# Mutants of an antibody Fv against a Massilia heavy-metal-associated domain

The starting design was an antibody Fv modelled against two helices and an adjoining loop of a heavy-metal-associated domain-containing protein from Massilia. All structures and the effects of all edits were computed, not measured. Numbering runs sequentially along each chain and follows no antibody scheme.

Target sequence: MIAKVDFEVIGEEKMHCGGCETRVRFSLGRMPGVQEVVASAKTQRIAVVITPELVTAEQILATLKIAGFEARILS

Starting design: VH: QVQLQESGPGLVKPSETLSLTCSISGVSIGSQFLSWIRQSPGKGLEWIGYIILPGLAVYNPSLKSRLTISVDTSKNQFSLKITSVTAADTAVYYCASESIRGEPGLEYWGQGTPVTVSS VL: EIVLTQSPATLSVSPGGRASLSCRASQSVSDLVSWYQQKPGQAPRLVIYGDSNRATDISPRFSGSRSGTDFNLTISRMQSGDFAVYFCQQEDYQSSTFGQGTKLEIK

Structure prediction before any mutation:
């Protein structure tokens, strides 16, 4: 089963460039159950395709925080 | 200074369970992808799997049915279990880690612990 | 599964010379490649990450590059401490694989 979850970076540290987008993709892309990650410094949005039986939006938020980004779930 | 150290029995009987622990100091395990890698004389380096808190693990598909990787945050340790071992599991076992924050690259390694599967 | 094939298996280089080690992926890799140095009796040591970035305390004599599915490690002005086995690694999606290694030895 596949689901899409969207996030917005809300903390003081924002994604500023392609390097930040790459960091987000690696930090999340290696999580079990994460299939695809699209991160945009332009919009401060992160879209993640997941296998919901394996990973939750809360686990993704926790991993983003460790990677340096505070975020919230959009849907 | 970050240090990783493997521990566990160096000899395991066929069909039994191989069990290893990696102790970590100098960095929080919550900030790391925590990996097990093994190296045998004929095969070079083989990735076994990795884990991140809160216990999300990824396993090498060829070994997955026999593997468990787990974390004990109170001890700053993570462990490997391989069930039903055979001579093919004889190797030097390494724990290693890399920052969740950075780009991939296993920066920290233990010294390695040899494990022999033999009667 | 992505297979990393390293070539040559053994490379002989004179001290002061230049080594070029190749790593080829069996299919397109969207993630980055790392390189490790391993000396006898020691754990591997990270030398290059993110295709081309030198790890902590790695000499500028080491450089990495990518062209499509081909990855290269170049070591200039070879010193005695550079003779070792080198492994490439990829981490893509939910997998990680190592190349089989290239032994870099004194000519």
């Amino acid at each position: 089963m596949i689901a899409k979850v969207d996030f917005e970076v809300i903390g003081e540290e924002k994604m500023h460039c392609g390097g930040c987008e790459t960091r987000v993709r690696f930090s999340l892309g290696r999580m079990p159950g994460v299939q695809e990650v699209v991160a945009s410094a332009k919009t401060q949005r992160i879209a993640v395709v997941i296998t919901p039986e394996l990973v939750t939006a809360e686990q993704i938020l926790a991993t983003l925080k460790i990677a340096g980004f505070e975020a919230r779930i959009l849907s | 200074q970050v240090q990783l150290q493997e521990s566990g029995p160096g000899l395991v009987k066929p069909s039994e369970t191989l069990s290893l622990t990696c102790s970590i100091s100098g960095v929080s395990i919550g900030s790391q992808f925590l990996s097990w890698i093994r190296q045998s004389p004929g095969k070079g380096l083989e990735w076994i799997g990795y884990i991140i808190l809160p216990g999300l693990a990824v396993y090498n598909p060829s070994l997955k049915s026999r593997l468990t990787i787990s974390v004990d945050t109170s001890k700053n340790q993570f462990s490997l279990k391989i069930t039903s071992v055979t001579a093919a599991d004889t190797a030097v076992y390494y724990c290693a880690s890399e920052s969740i924050r950075g780009e991939p690259g296993l920066e920290y390694w233990g010294q390695g612990t040899p494990v022999t599967v033999s009667s | 599964e992505i297979v990393l094939t390293q070539s040559p298996a053994t490379l002989s280089v004179s001290p002061g010379g230049r080594a070029s080690l190749s790593c080829r992926a069996s299919q397109s890799v969207s993630d980055l490649v790392s390189w490790y140095q391993q000396k006898p009796g020691q754990a591997p040591r990270l030398v290059i990450y993110g295709d081309s970035n030198r790890a902590t305390d790695i000499s500028p004599r080491f450089s990495g590059s990518r062209s499509g599915t081909d990855f290269n490690l170049t070591i200039s002005r070879m010193q005695s401490g550079d003779f070792a086995v080198y492994f490439c690694q990829q981490e893509d999606y939910q997998s990680s694989t190592f190349g089989q290694g290239t032994k870099l030895e004194i000519k």

Target Arg30 lay at the centre of the site. It formed salt bridges with heavy-chain Glu98 and light-chain Glu91 and was flanked by heavy-chain Phe33, Tyr50 and Pro104. Light-chain Leu32 rested on nearby target Phe26, while light-chain Gln94 hydrogen-bonded to the backbone of target Gly29, Met31 and Val34. CDR-H2 covered target Met31, Pro32 and Gln59, and heavy-chain Ile100 linked the helices at target Ser27 and Ile66.

## 1. Heavy-chain Tyr50Gly, Ala57Gln and Glu98Lys

Per the model, heavy-chain Tyr50Gly, Ala57Gln and Glu98Lys probably impaired recognition severely relative to the starting design, the first incumbent. The mutant could not be placed reliably. Glycine removed a CDR-H2 ring that had leaned on target Arg30 and hydrogen-bonded to its backbone, and lysine put a positive charge where that arginine's CDR-H3 partner had been. Either could have been costly, though neither was separated from the loss of heavy-chain Ala57, which had grazed target Pro32.

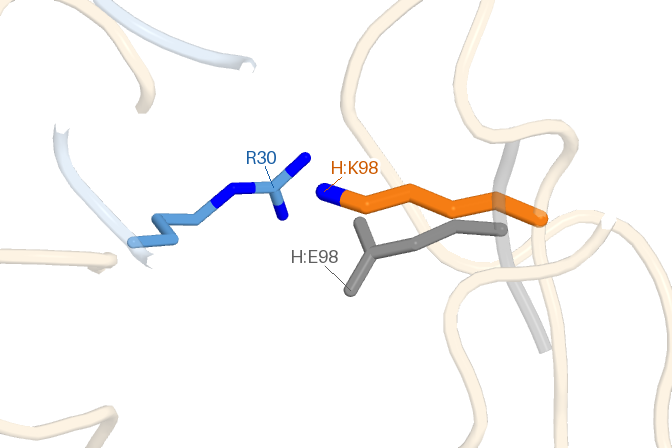
Heavy-chain Glu98Lys is laid onto the earlier pose beside target Arg30, with the old side chain gray, the new one orange and the target blue. These views use one predicted model apiece and draw its polar contacts as dashes; a bond that most other predictions lack is treated as absent in the text.

## 2. Heavy-chain Ser99Trp and Arg101Ser

With heavy-chain Ser99Trp and Arg101Ser included, the binder was predicted to underperform the incumbent. In CDR-H3, the original serine had skimmed target Arg30, and the arginine had rested on target Ala67, close to the like charge of target Arg23. No dependable pose emerged. Any relief of repulsion may have been outweighed by lost packing or by the bulk of tryptophan.

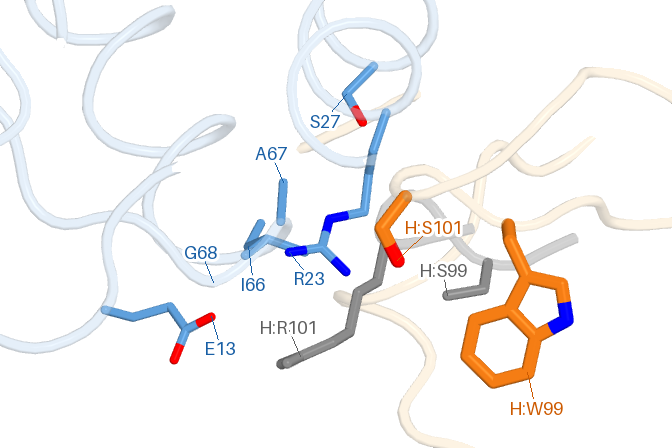
Heavy-chain Ser99Trp and Arg101Ser are shown with target Glu13, Arg23, Ser27, Ile66, Ala67 and Gly68.

## 3. Heavy-chain Gly30Ser and Ala57Ile

Heavy-chain Gly30Ser and Ala57Ile seemed to hurt predicted binding badly. The CDR-H1 glycine had only brushed target Ile66, and the CDR-H2 alanine target Pro32, yet the mutant had no well-defined placement. Such marginal contacts did not explain the loss.

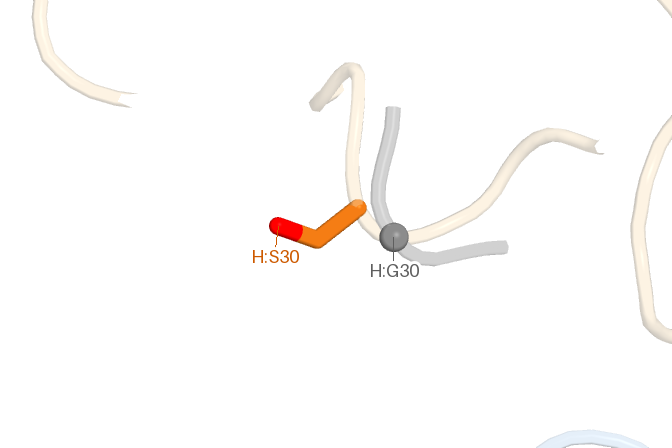
Heavy-chain Gly30Ser is laid onto the earlier pose, with no target residue near enough to draw.

## 4. Light-chain Glu91Phe

The likely effect of light-chain Glu91Phe was that modelled binding became neither stronger nor weaker, and the edit was not kept. This CDR-L3 position exchanged a salt bridge with target Arg30 for packing against it. The pose shifted: light-chain Tyr93 gained a backbone hydrogen bond with target Gly33, while light-chain Gln94 lost its bonds to target Gly29 and Met31. Aromatic rings pair well with arginine, which may have offset the missing charge.

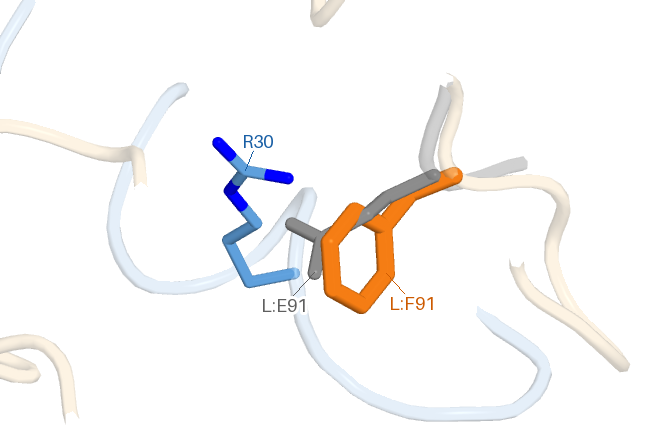
Light-chain Glu91Phe is shown with target Arg30, the old binder laid onto the new pose.

## 5. Heavy-chain Gly30Trp, Tyr50Glu and Pro104Ile

The heavy-chain Gly30Trp, Tyr50Glu and Pro104Ile substitutions sharply reduced predicted affinity. They added bulk near target Ile66, took the tyrosine ring from target Arg30, and replaced a rigid CDR-H3 proline that had lain against target Phe26 and Arg30. The resulting pose was uncertain, and no single edit could be blamed.

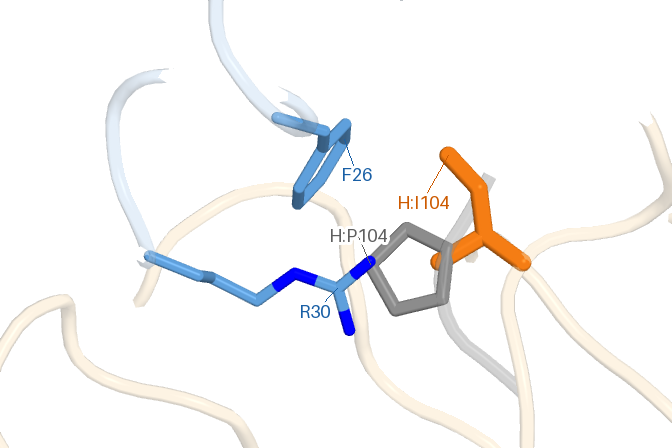
Heavy-chain Pro104Ile is laid onto the earlier pose beside target Phe26 and Arg30.

## 6. Heavy-chain Ser99Gly

According to the model, heavy-chain Ser99Gly probably left recognition intact, and the incumbent stayed. Glycine gave up the serine's faint contact with target Arg30. Heavy-chain Phe33 and Ile100 lost contacts with target Ser27, but Phe33 gained packing on target Thr63 and Ile66. The serine side chain therefore appeared dispensable.

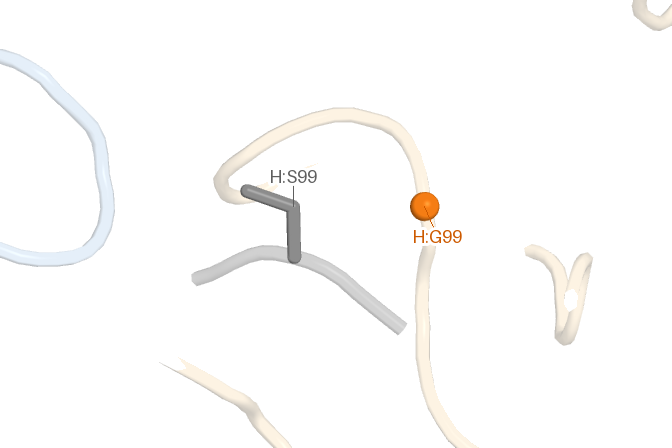
Heavy-chain Ser99Gly is shown with the old binder laid onto the new pose and no target residue within drawing range.

## 7. Heavy-chain Phe33Asp and Leu56Gln, light-chain Tyr93Ile

As long as it carried heavy-chain Phe33Asp and Leu56Gln with light-chain Tyr93Ile, the binder was expected to fall far short of the incumbent. The phenylalanine had covered target Ser27 and Arg30, the leucine target Pro32 and Gln59, and the tyrosine had lightly met target Gly29, Arg30 and Gln35. The mutant found no convincing pose, possibly because two hydrophobic contacts turned polar at once.

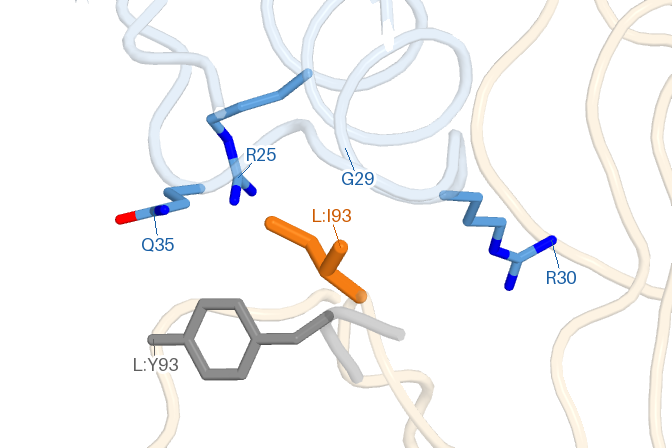
Light-chain Tyr93Ile is shown with target Arg25, Gly29, Arg30 and Gln35.

## 8. Heavy-chain Phe33Tyr and Pro104Tyr, light-chain Leu32Phe

Heavy-chain Phe33Tyr and Pro104Tyr with light-chain Leu32Phe appeared to harm computed binding. All three enlarged side chains that had fitted against the helical stretch bearing target Phe26, Ser27 and Arg30. Crowding was a plausible cause, but the pose was too uncertain to show it.

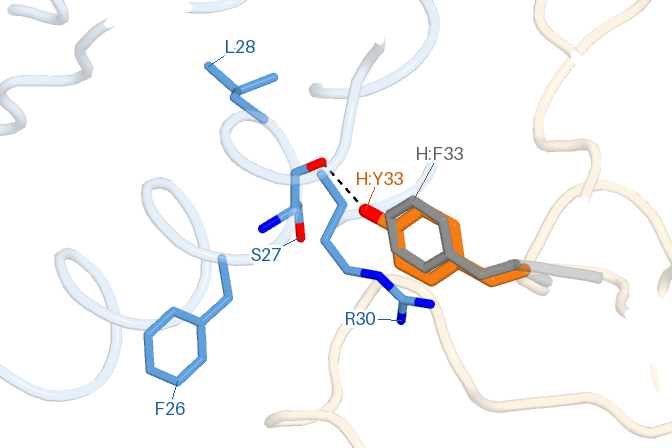
Heavy-chain Phe33Tyr is shown with target Phe26, Ser27, Leu28 and Arg30.

## 9. Heavy-chain Pro54Phe, light-chain Ser30Asn

The likely effect of heavy-chain Pro54Phe and light-chain Ser30Asn was much stronger predicted binding, and this mutant became the incumbent. The CDR-H2 proline had met only target Gln59, whereas phenylalanine also reached target Ala62, whose small side chain presumably left room for a ring. Heavy-chain Phe33 and Glu98 gained packing on target Phe26, and the backbone of heavy-chain Arg101 hydrogen-bonded to target Arg23. Light-chain position 30 made no lasting contact before or after, so the phenylalanine was the likelier contributor, although it was not tested alone.

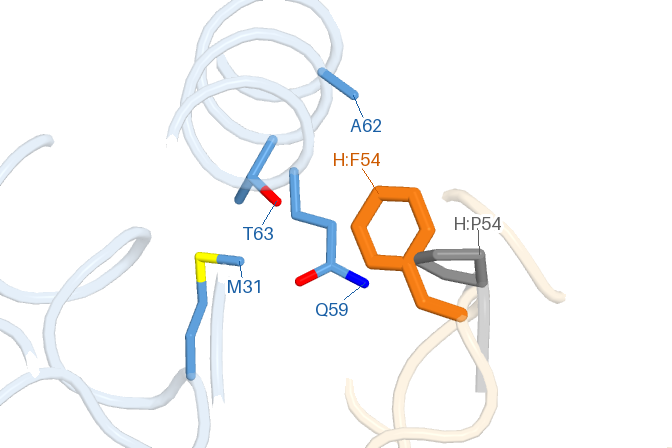
Heavy-chain Pro54Phe is shown with target Met31, Gln59, Ala62 and Thr63.

## 10. Heavy-chain Glu103Leu

The heavy-chain Glu103Leu substitution enhanced predicted affinity and was carried forward. The CDR-H3 glutamate had scarcely reached target Arg23 and Phe26 and had formed no salt bridge. Leucine settled against target Thr22 and Arg23, suggesting that their nonpolar portions offered more here than the arginine's charge. Light-chain Tyr93 also gained packing on target Arg25, while heavy-chain Phe33 and Glu98 lost theirs on target Phe26.

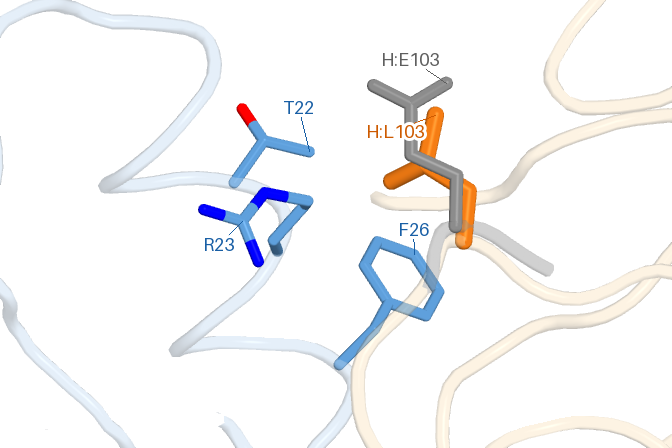
Heavy-chain Glu103Leu is shown with target Thr22, Arg23 and Phe26.

## 11. Heavy-chain Ser31Asn and Phe33Tyr, light-chain Tyr93Ser

Per the model, heavy-chain Ser31Asn and Phe33Tyr with light-chain Tyr93Ser probably impaired recognition greatly. In CDR-H1, asparagine made firmer contact with target Ile66, and the new tyrosine hydrogen-bonded to the backbone of target Ser27. Light-chain Tyr93, however, had spread over target Arg25, Phe26 and Gly29 and hydrogen-bonded to that arginine, whereas serine only bonded to the glycine's backbone. Light-chain Gln94 also lost its bond to target Val34. The new contacts may have been a poor trade for a broad aromatic surface.

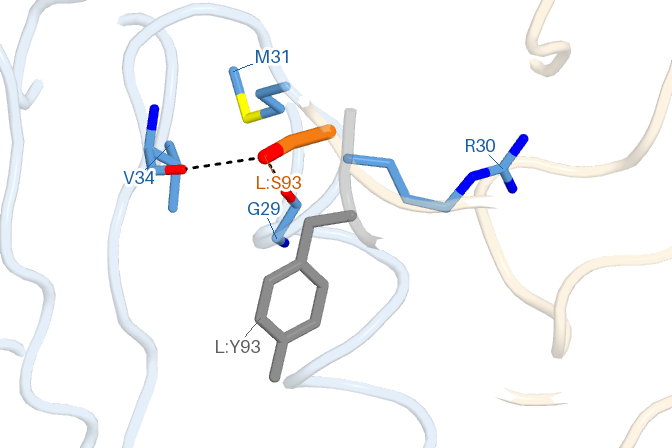
Light-chain Tyr93Ser is shown with target Gly29, Arg30, Met31 and Val34, the old binder laid onto the new pose.

## 12. Heavy-chain Phe33Glu and Gly102Leu

With heavy-chain Phe33Glu and Gly102Leu present, the binder was predicted to trail the incumbent. Glutamate formed a salt bridge with target Arg30 but lacked the ring's contact with target Ser27. That arginine meanwhile lost its bridge to light-chain Glu91 and its packing with heavy-chain Pro104, so the extra acid apparently just replaced an existing partner. The CDR-H3 leucine, like the glycine before it, hardly engaged the target, though it may have constrained the loop.

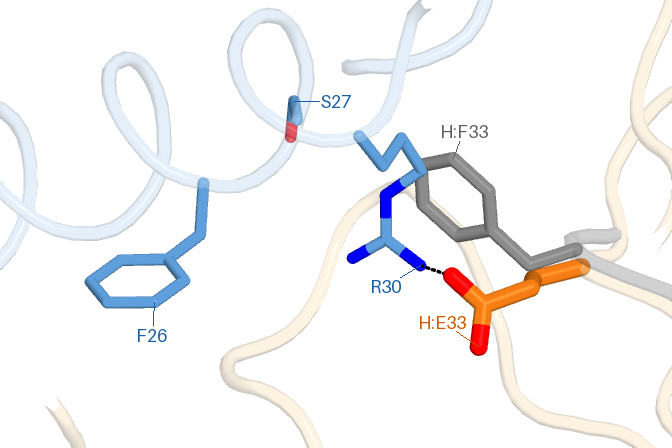
Heavy-chain Phe33Glu is shown with target Phe26, Ser27 and Arg30.

## 13. Heavy-chain Ile100Gln

Heavy-chain Ile100Gln seemed to hurt modelled binding severely. Isoleucine had pressed against target Ile66 while its backbone hydrogen-bonded to target Ser27, but glutamine held no stable contact. Heavy-chain Phe33, Leu103 and Pro104 each lost packing too, and new contacts from heavy-chain Leu53 and Gly102 did not compensate. This single edit suggested that a hydrophobic side chain here seated CDR-H3 across both helices.

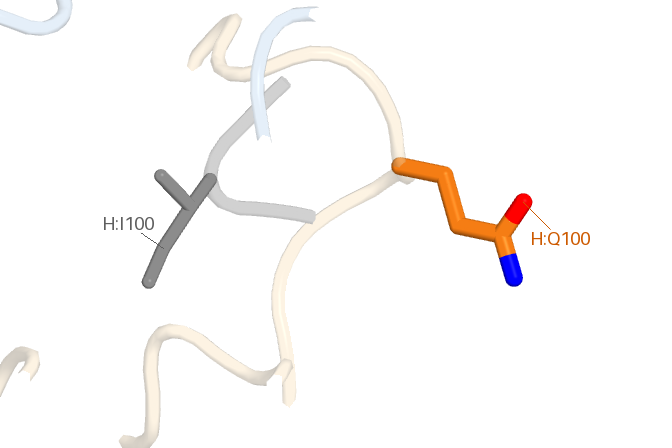
Heavy-chain Ile100Gln is shown with the old binder laid onto the new pose and no target residue drawn.

## 14. Heavy-chain Phe54Leu and Leu56Asn

Heavy-chain Phe54Leu and Leu56Asn most likely made predicted binding neither stronger nor weaker, and were not retained. The new leucine made a backbone hydrogen bond to target Gln59 in place of the ring's packing on target Gln59 and Ala62, while asparagine preserved the contact with target Pro32. This edge of CDR-H2 apparently accepted more than one chemistry.

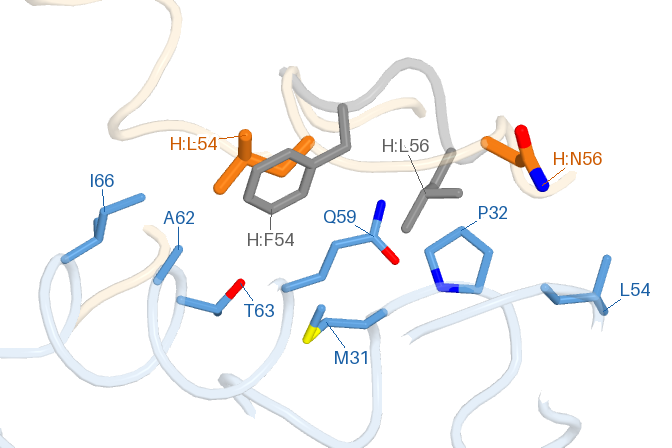
Heavy-chain Phe54Leu and Leu56Asn are shown with target residues including Met31, Pro32, Gln59 and Ala62.

## 15. Light-chain Leu32Tyr

The light-chain Leu32Tyr substitution reduced computed affinity. The larger CDR-L1 side chain kept its contact with target Phe26 and extended to target Thr22, but heavy-chain Leu103 lost its hold on target Thr22 and Arg23. The two binder residues seemed to compete for one patch.

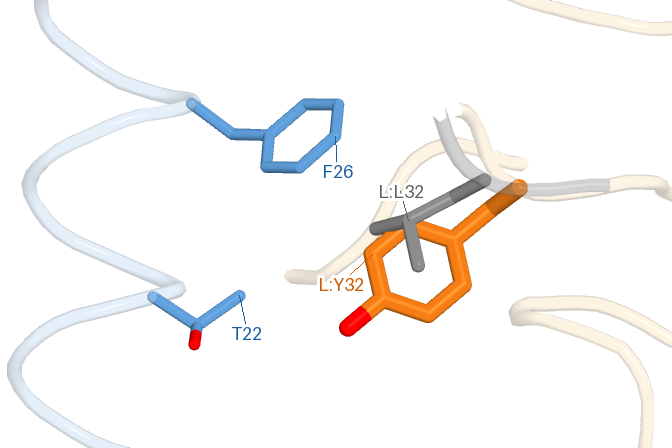
Light-chain Leu32Tyr is shown with target Thr22 and Phe26.

## 16. Heavy-chain Ala57Thr and Glu98Asp, light-chain Glu91Phe

Per the model, heavy-chain Ala57Thr and Glu98Asp with light-chain Glu91Phe probably enhanced recognition, and all three entered the incumbent. The shorter aspartate kept the salt bridge to target Arg30, and phenylalanine replaced the other bridge with packing. Threonine, like alanine, only grazed target Pro32. An acid and a ring may have suited the arginine well, but light-chain Glu91Phe alone had been neutral in an earlier background, so the gain could not be assigned to one edit.

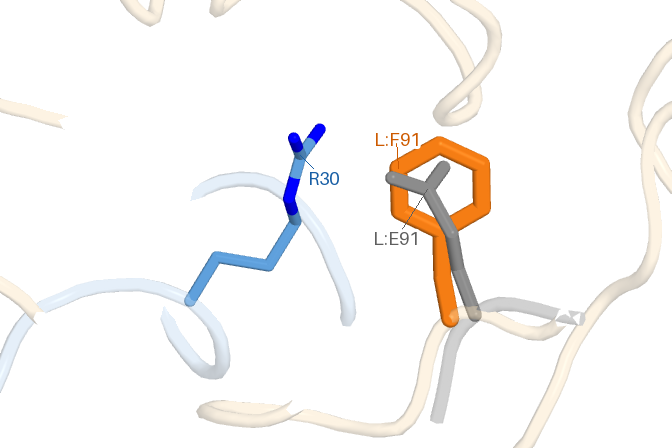
Light-chain Glu91Phe is shown with target Arg30.

## 17. Heavy-chain Thr57Val and Pro104Tyr, light-chain Leu32Val

As long as heavy-chain Thr57Val and Pro104Tyr and light-chain Leu32Val were included, the binder was expected to lag far behind the incumbent. Each position kept its target partners: Pro32 for the first, Phe26 and Arg30 for the second, and Phe26 for the third. Despite some gains elsewhere, heavy-chain Arg101 lost a hydrogen bond to target Ala67, heavy-chain Leu103 left target Thr22, and light-chain Tyr93 left target Phe26. Replacing the proline may have reshaped CDR-H3, although that edit was never isolated.

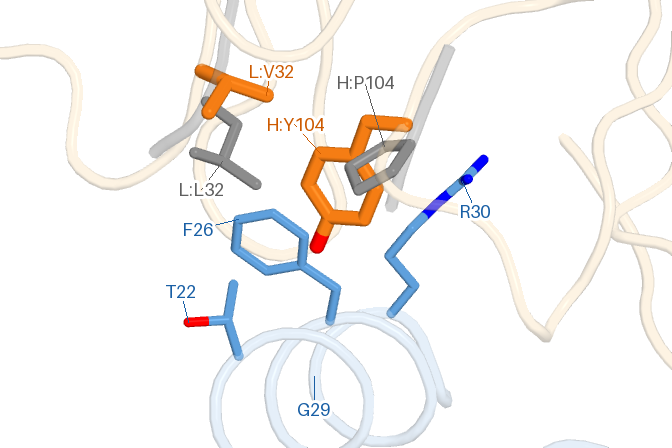
Heavy-chain Pro104Tyr and light-chain Leu32Val are shown with target Thr22, Phe26, Gly29 and Arg30.

## The resulting design and what the predictions favored

Mutant 16 was the best overall, with predicted binding far better than at the start. It carried heavy-chain Pro54Phe, Ala57Thr, Glu98Asp and Glu103Leu, and light-chain Ser30Asn and Glu91Phe. Its interface was modelled with confidence.

Final design: VH: QVQLQESGPGLVKPSETLSLTCSISGVSIGSQFLSWIRQSPGKGLEWIGYIILFGLTVYNPSLKSRLTISVDTSKNQFSLKITSVTAADTAVYYCASDSIRGLPGLEYWGQGTPVTVSS VL: EIVLTQSPATLSVSPGGRASLSCRASQSVNDLVSWYQQKPGQAPRLVIYGDSNRATDISPRFSGSRSGTDFNLTISRMQSGDFAVYFCQQFDYQSSTFGQGTKLEIK

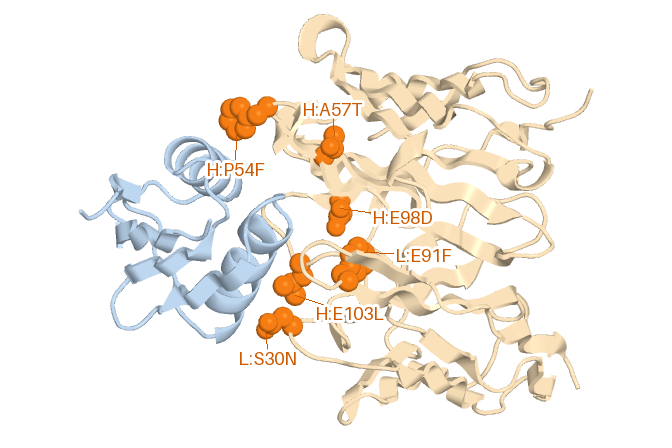
The whole final complex is shown with the target pale blue, the binder pale orange and side chains that differ from the start as orange spheres.

The predictions favored surrounding target Arg30 with an acid at heavy-chain position 98 and the rings of heavy-chain Phe33, Tyr50 and Pro104, with phenylalanine or glutamate at light-chain position 91. On the helices they favored hydrophobic side chains, most clearly heavy-chain Ile100 against target Ile66 and heavy-chain Leu103 against target Thr22 and Arg23. Heavy-chain position 54 did well with phenylalanine, or with leucine alongside heavy-chain Asn56. Light-chain Leu32 and Tyr93 covered target Phe26, and light-chain Gln94, never varied, held the target's backbone.

The predictions disfavored glutamine at heavy-chain position 100 and tyrosine at light-chain position 32. Every mutant that reversed the charge at heavy-chain position 98, or replaced heavy-chain Phe33, Tyr50 or Pro104 or light-chain Tyr93, also fared worse, though always with other edits present. A new contact was generally no advantage when neighbouring residues lost their packing in exchange.